The binder covers a patch of a Photorhabdus adhesin where exposed β-strands meet a helix and neighbouring loops. Two binder helices, 2 and 3, lie against this surface. Every structure and effect described here comes from a computational model of the interface, not from measurement.

Target sequence: MLDQQAAKSNVVIDTNKVNYLFGRVTSGKHNTDRSTQMEQSMRRLGIPTDDKGAQYLMEHLSKVPKTQGNIVQVYTDKFGKYEVRESLLFGPSGKATKLETSFEIMPDGTRRFITTIPKEGKK

Starting binder: QLSREEFLARAYALAAREGVELSEQFKREIVDYIEDLEDEQSVNPLAGVINVFGFKNPTDYIVDIVDSVIAAVRFQRSLRRAARSQ

Folding the sequences together gives this model.
């Protein structure tokens, strides 16, 4: 049986997407609201928005698809199949935020990172 | 089916096994998260399908939370070490 496929699936995270969320993009106007939300959350958690912080966040995100039972939404459109997963990210400040992270589910089962949204103070 | 007390006890035991003593701030955040999940269950009829206390393997979810705490403590130490070197 291949019941371990999701748990053993590769996770692909493009560093450029993380840099985008950290506000490290060349054309910043289009990203201001999203990168502002992420910057506020990272500051509260004590995670620097540099290479160290990006690596810290990517290590957390790479583990998210490997947990059973954290999917909060699944959908399919003409471009692909997607899932949204919930996780709790702790920072060096001792504080935490709930992340809702979107992955594309590739035909071979690989999860490709799309984006993550911190849910500060939301239910 | 795990009670809140059993969940916390397992989380603390897992952290202790990795040599990490949880500060009161980390404990408070874990409790706050559990309370948020309990509140979601009370107002969302589908919350019972996706929640930490209703899944067949709740231990995996506890492990993920504790892993994040351990990573945070280790990252904190790493950042403090880097600051001293400057």
């Amino acid at each position: 049986m291949l019941d371990q496929q999701a748990a053993k699936s590769n996770v692909v995270i493009d560093t450029n997407k993380v840099n985008y969320l950290f506000g490290r993009v060349t054309s910043g106007k289009h990203n201001t609201d999203r990168s502002t939300q992420m910057e506020q959350s990272m500051r509260r958690l004590g995670i620097p928005t540099d290479d160290k912080g990006a690596q810290y966040l990517m290590e957390h995100l790479s583990k998210v698809p490997k947990t059973q039972g954290n999917i909060v939404q699944v959908y399919t459109d003409k471009f692909g199949k997607y899932e949204v997963r919930e996780s709790l990210l702790f920072g060096p400040s001792g504080k935490a935020t709930k992340l809702e992270t979107s992955f594309e589910i590739m035909p071979d089962g690989t999860r490709r990172f799309i984006t993550t949204i911190p849910k500060e103070g939301k239910k | 089916q795990l009670s809140r007390e059993e969940f916390l006890a397992r989380a603390y035991a897992l952290a202790a096994r990795e040599g990490v003593e949880l500060s009161e701030q980390f404990k408070r955040e874990i409790v706050d998260y559990i309370e948020d999940l309990e509140d979601e269950q009370s107002v969302n009829p589908l919350a019972g399908v996706i929640n930490v206390f209703g899944f067949k393997n709740p231990t995996d979810y506890i492990v993920d939370i504790v892993d994040s705490v351990i990573a945070a403590v280790r990252f904190q130490r790493s950042l403090r070490r880097a600051a001293r070197s400057q």

At the outset, the target's Phe90 is surrounded by the binder's Phe26, Glu29, Ile30, Ile65, Ser68, Val69 and Ala72. Further along helix 3, Phe75 and Leu79 cover the target's Pro48 and Pro92. Each step makes replacements in the binder and is compared with the reference, the best design up to that point.

## Step 1: positions 29, 33 and 79

Glu29 to Gln, Tyr33 to Arg and Leu79 to Ile are together predicted to impair binding, and are dropped. Tyr33 hydrogen-bonds to the target's Glu86. Arg33 trades this for a backbone bond at the target's Lys123 and brings positive charge near its Arg44, which may be unfavorable. Ile79 loses the target's Pro48, while Gln29 stays on its Phe90. The individual costs cannot be separated.

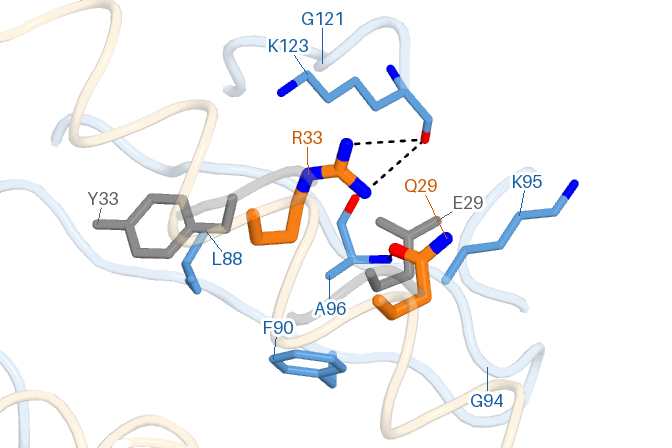
Glu29 to Gln and Tyr33 to Arg, with old side chains gray, new ones orange, and target residues including Leu88, Phe90 and Lys123 blue. In every panel, a dashed line is a polar contact in that particular model; the description keeps to bonds found in a majority of the models.

## Step 2: position 26

Phe26 to Ser is predicted to stabilize the complex and becomes the reference. The ring's packing against the target's Phe90 and Gly94 gives way to a hydrogen bond with the Gly94 backbone. Glycine leaves its backbone accessible, so a small polar partner plausibly suits this spot.

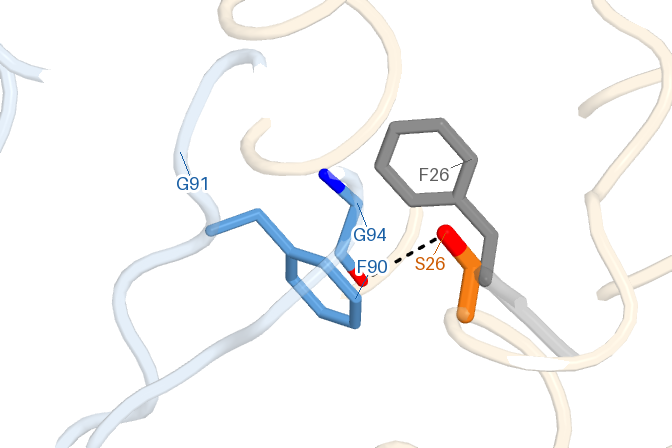
Phe26 to Ser beside the target's Phe90, Gly91 and Gly94.

## Step 3: position 43

Val43 to Glu is predicted to be neutral, so valine stays. Neither side chain at this loop position makes lasting contact with the target.

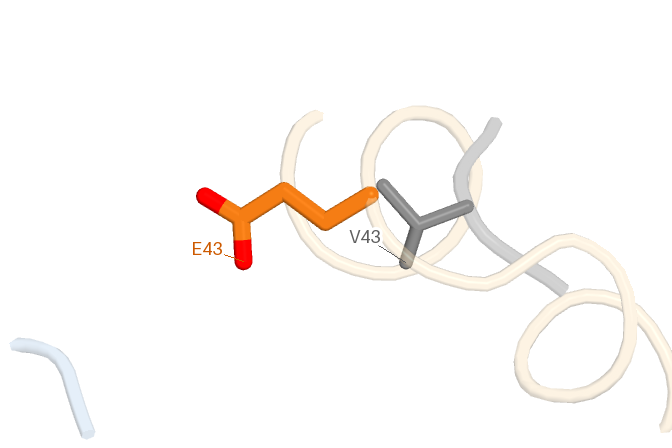
Val43 to Glu, with no target residue near enough to draw.

## Step 4: position 56

With Lys56 to Thr, predicted binding is essentially unchanged, and the reference stands. Lysine grazes the target's Gln68 and Gly69, while threonine rests on Gly69, apparently too small a difference to matter.

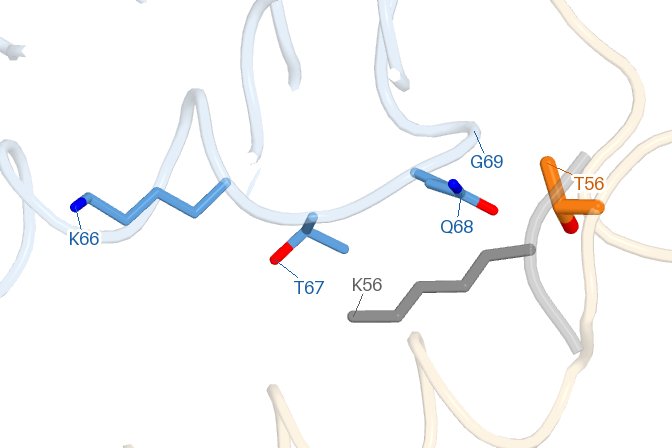
Lys56 to Thr by the target's loop from Lys66 to Gly69.

## Step 5: positions 26 and 61

Ser26 to Arg with Tyr61 to Leu gives a better predicted binder, and both are kept. Arginine gives up serine's hydrogen bond but packs against the target's Phe90 and Gly94, as its long aliphatic stem allows. Leu61 loses tyrosine's bond to the target's Gly69 backbone and finds no steady partner. These contacts do not clearly explain the gain, and neither replacement is tested alone.

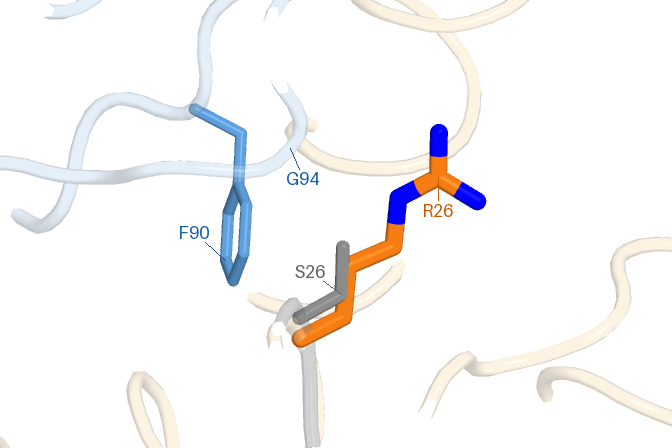
Ser26 to Arg against the target's Phe90 and Gly94.

## Step 6: position 72

Ala72 to Gly has no appreciable predicted effect and is not adopted. The backbone hydrogen bond to the target's Tyr56 survives, but packing on its Phe90 and Gly91 goes with the methyl group. New contacts may compensate: the binder's Ala71 meets Tyr56, and its Leu79 meets Pro92.

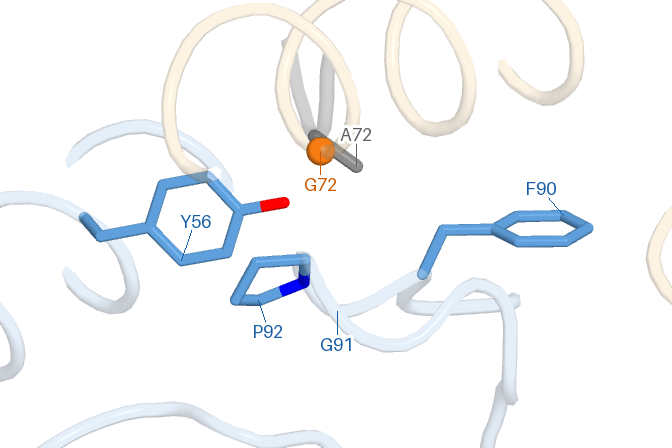
Ala72 to Gly among the target's Tyr56, Phe90, Gly91 and Pro92.

## Step 7: positions 25, 33 and 68

Gln25 to Tyr, Tyr33 to Val and Ser68 to Met are predicted to destabilize the complex severely, and are discarded. The model cannot place this variant reliably. In the reference, Gln25 touches the target's Gly94, Tyr33 covers its Ser87, Leu88 and Lys98, and Ser68 hydrogen-bonds to the backbone of its Leu88 and Phe90. Methionine lacks that hydroxyl and valine lacks tyrosine's reach, but any of the replacements could be responsible.

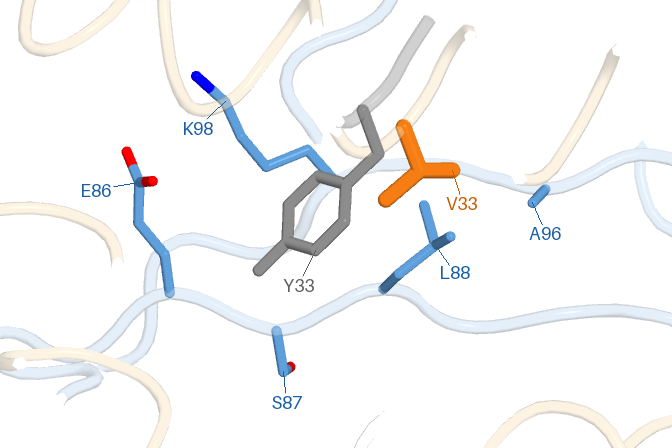
Tyr33 to Val, with the variant laid onto the earlier pose, near the target's Ser87, Leu88 and Lys98.

## Step 8: position 52

Val52 to Tyr is expected to make a much weaker binder, and is rejected. Valine has no steady target contact, whereas tyrosine reaches the target's Gly121 and Lys122, hydrogen-bonding to the Gly121 backbone. The binder shifts, taking Arg26 and Glu29 off the target's Phe90. In this background, the new contacts seem to come at the expense of central ones.

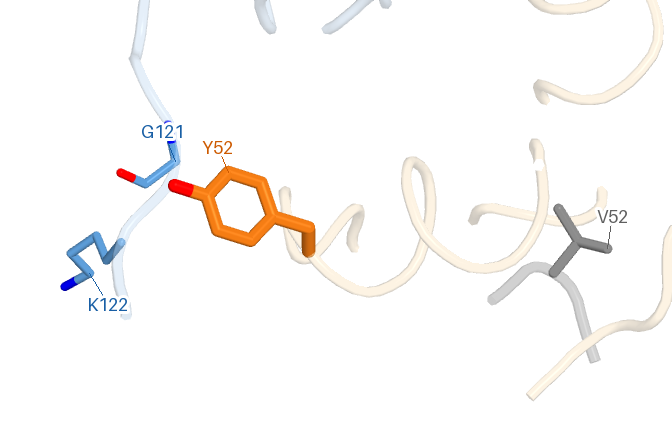
Val52 to Tyr, with the old binder laid onto the new pose, near the target's Gly121 and Lys122.

## Step 9: positions 50 and 71

Ile50 to Tyr and Ala71 to Gln are predicted to be neutral as a pair, and neither is kept. Position 50 exchanges the target's Ile71 for its Gly69 and Asn70, while position 71 remains marginal. A new salt bridge from the binder's Asp67 to the target's Lys63 brings no net gain.

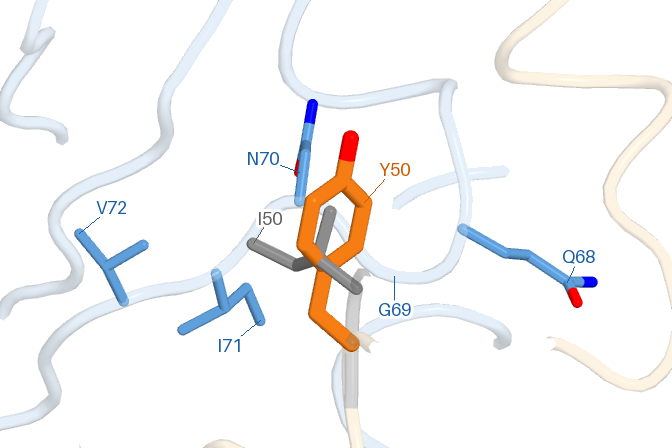
Ile50 to Tyr along the target's Gly69, Asn70 and Ile71.

## Step 10: position 47

Ala47 to Gly leaves predicted binding about the same, so alanine remains. This loop residue has no persistent target contact in either form.

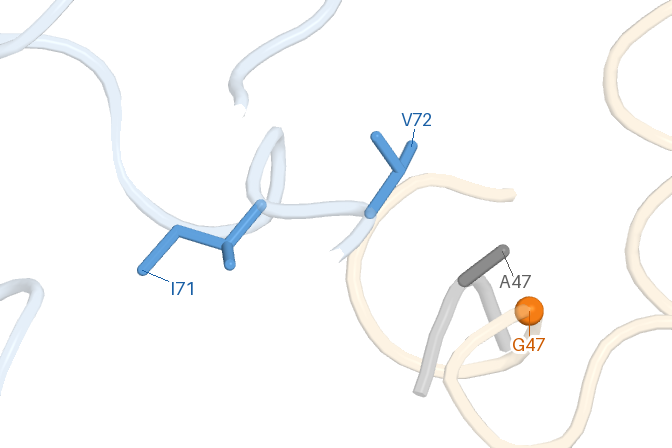
Ala47 to Gly near the target's Ile71 and Val72.

## Step 11: positions 39, 49 and 72

Asp39 to Glu, Val49 to Tyr and Ala72 to Gly are predicted to improve binding, and together form the new reference. Unlike valine, Tyr49 packs on the target's Gly69 and Asn70, and the binder's Gly48 gains a backbone-to-backbone hydrogen bond with Gly69. Glu39 loses a faint contact with the target's Lys123. Gly72 again keeps its bond to the target's Tyr56 while shedding its packing. Since glycine alone was neutral in step 6, the closer loop contact is a plausible but unproven source of the gain.

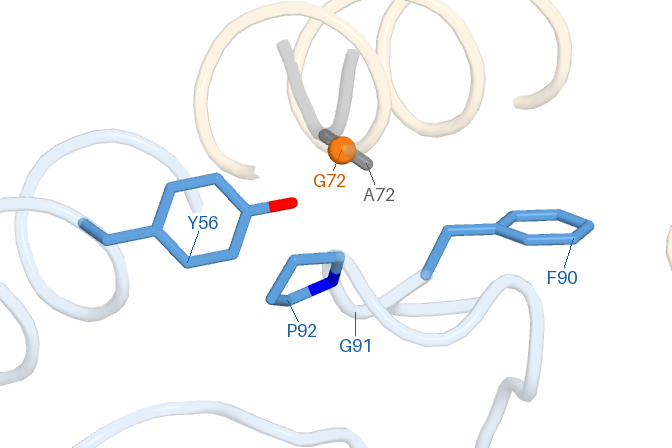
Ala72 to Gly between the target's Tyr56, Phe90, Gly91 and Pro92.

## Step 12: position 82

Ala82 to Glu is predicted to be neutral and is left out. Alanine only brushes the target's Lys52, whereas glutamate packs against it and forms a salt bridge. Such a pair at the rim may gain little over interacting with water.

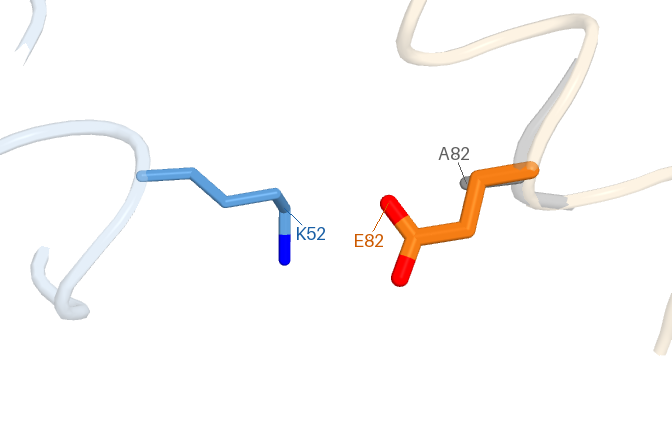
Ala82 to Glu next to the target's Lys52.

## Step 13: positions 64 and 66

Asp64 to Ala with Val66 to Ala yields a far poorer predicted binder, and the reference stands. Asp64's hydrogen bond to the target's Thr67 disappears, the pose moves, and the binder's Gly48 loses its bond to the target's Gly69. Asp64 may be an anchor. However, Val66, which has no steady target contact, could matter by supporting the binder's fold.

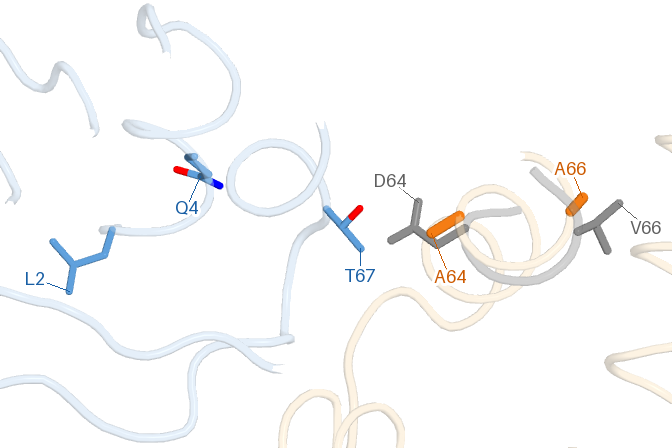
Asp64 to Ala and Val66 to Ala, with the target's Leu2, Gln4 and Thr67.

## Step 14: position 69

Val69 to Tyr is predicted to be strongly deleterious and is discarded. Both residues touch the target's Phe90, but with tyrosine the binder shifts and its Arg26 leaves Phe90 and Gly94. The ring is probably too large for this crowded spot.

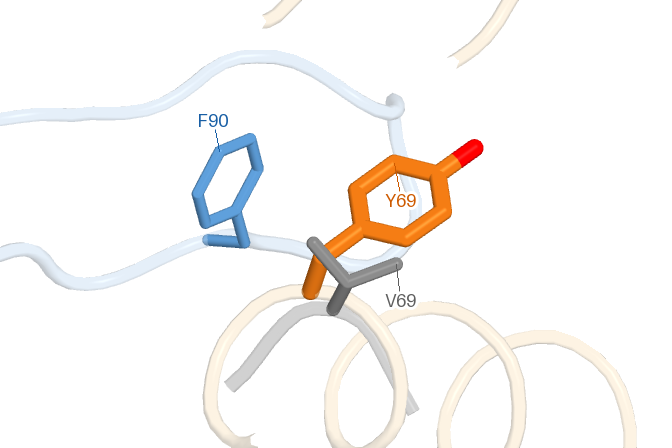
Val69 to Tyr against the target's Phe90.

## Step 15: position 14

Leu14 to Pro is predicted to impair binding, so leucine stays. Neither residue steadily contacts the target, and a new salt bridge from the binder's Asp32 to the target's Lys123 does not explain the loss. Proline may disrupt helix 1, weakening the scaffold.

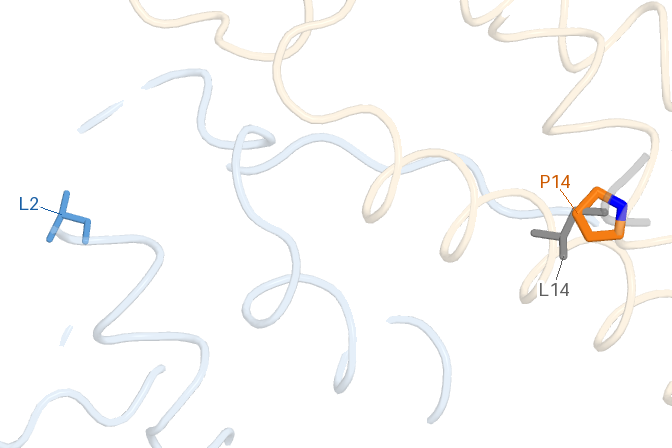
Leu14 to Pro near the target's Leu2.

## Step 16: position 52

Val52 to Tyr, now made in the step 11 reference, is predicted to be neutral and is not kept. This time tyrosine, like valine, makes no steady target contact. The contrast with step 8 suggests that its effect depends on the surrounding sequence, perhaps because the loop is now better held around Tyr49.

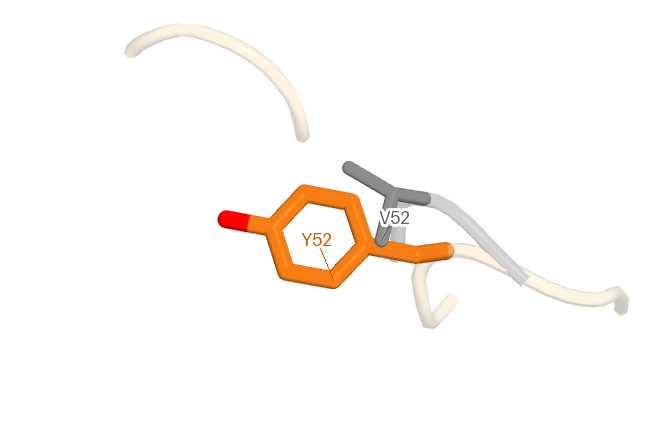
Val52 to Tyr, with no target residue close enough to show.

## Step 17: positions 24, 69 and 82

Glu24 to Pro, Val69 to Ala and Ala82 to Glu make little difference to predicted binding, and none is adopted. Position 24 remains outside the interface, and Glu82 again pairs with the target's Lys52. Ala69 still touches the target's Phe90, suggesting that this position tolerates shrinking better than enlargement.

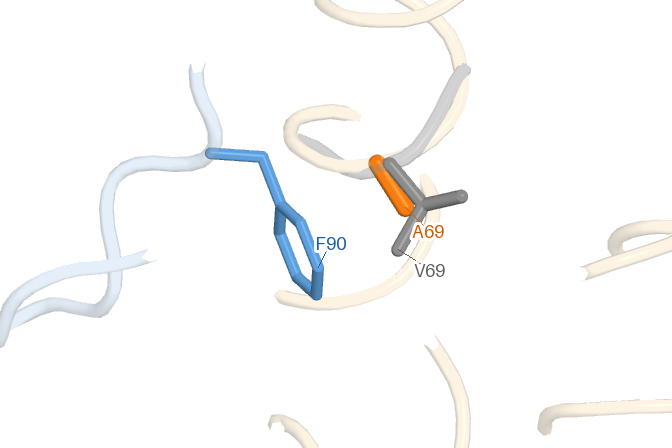
Val69 to Ala beside the target's Phe90.

## Step 18: positions 64 and 72

With Asp64 to Thr and Gly72 to Phe, the design is expected to be a much weaker binder, and both are dropped. No reliable pose emerges. Threonine may not reproduce aspartate's bond to the target's Thr67, and phenylalanine probably crowds the place where helix 3 meets the target's Tyr56. Either could be the cause.

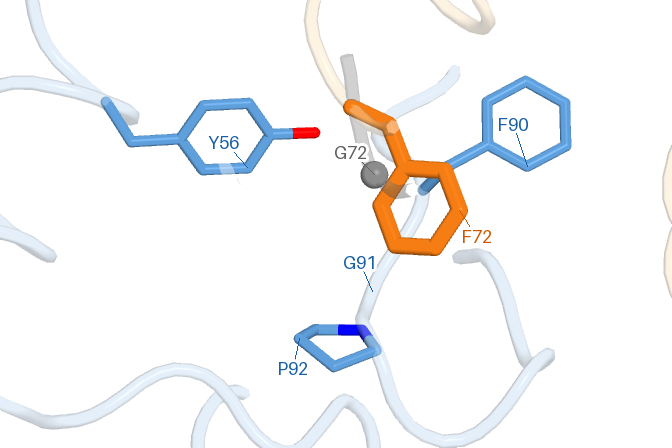
Gly72 to Phe amid the target's Tyr56, Phe90, Gly91 and Pro92.

## Final design and target preferences

The best design is that of step 11, carrying Phe26 to Arg, Asp39 to Glu, Val49 to Tyr, Tyr61 to Leu and Ala72 to Gly. It is a far better predicted binder than the start, with a confidently modelled interface.

Final binder: QLSREEFLARAYALAAREGVELSEQRKREIVDYIEDLEEEQSVNPLAGYINVFGFKNPTDLIVDIVDSVIAGVRFQRSLRRAARSQ

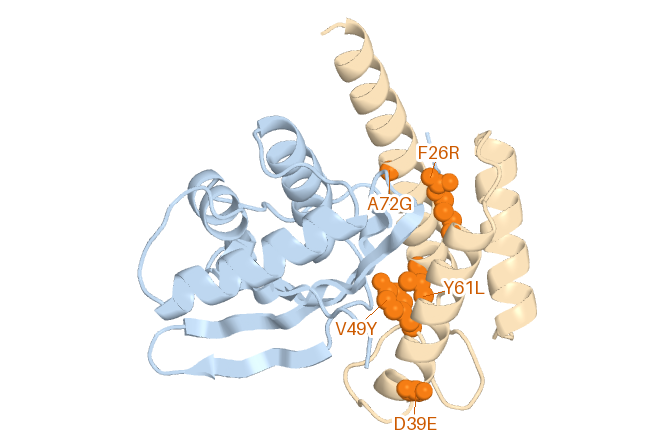
The final complex, with the target pale blue, the binder pale orange and side chains that differ from the start as orange spheres.

The predictions favor a close fit around the target's Phe90, with Arg26, Glu29 and Ile30 from binder helix 2, a small side chain at 69, and glycine or alanine at 72. They also favor designs that keep the binder's Ser68 bonded to the target's strand backbone, Asp64 bonded to its Thr67, and Tyr33 over its Leu88, although these are only replaced in combinations.

The best model also has the binder's Tyr49 on the target's Gly69 and Asn70, and hydrophobic Phe75 and Leu79 over its Pro48 and Pro92. Added salt bridges at the rim bring no evident predicted benefit. The predictions argue against a bulky ring at binder position 69 and probably 72, proline within helix 1, and peripheral contacts that draw helix 2 away from the target's Phe90.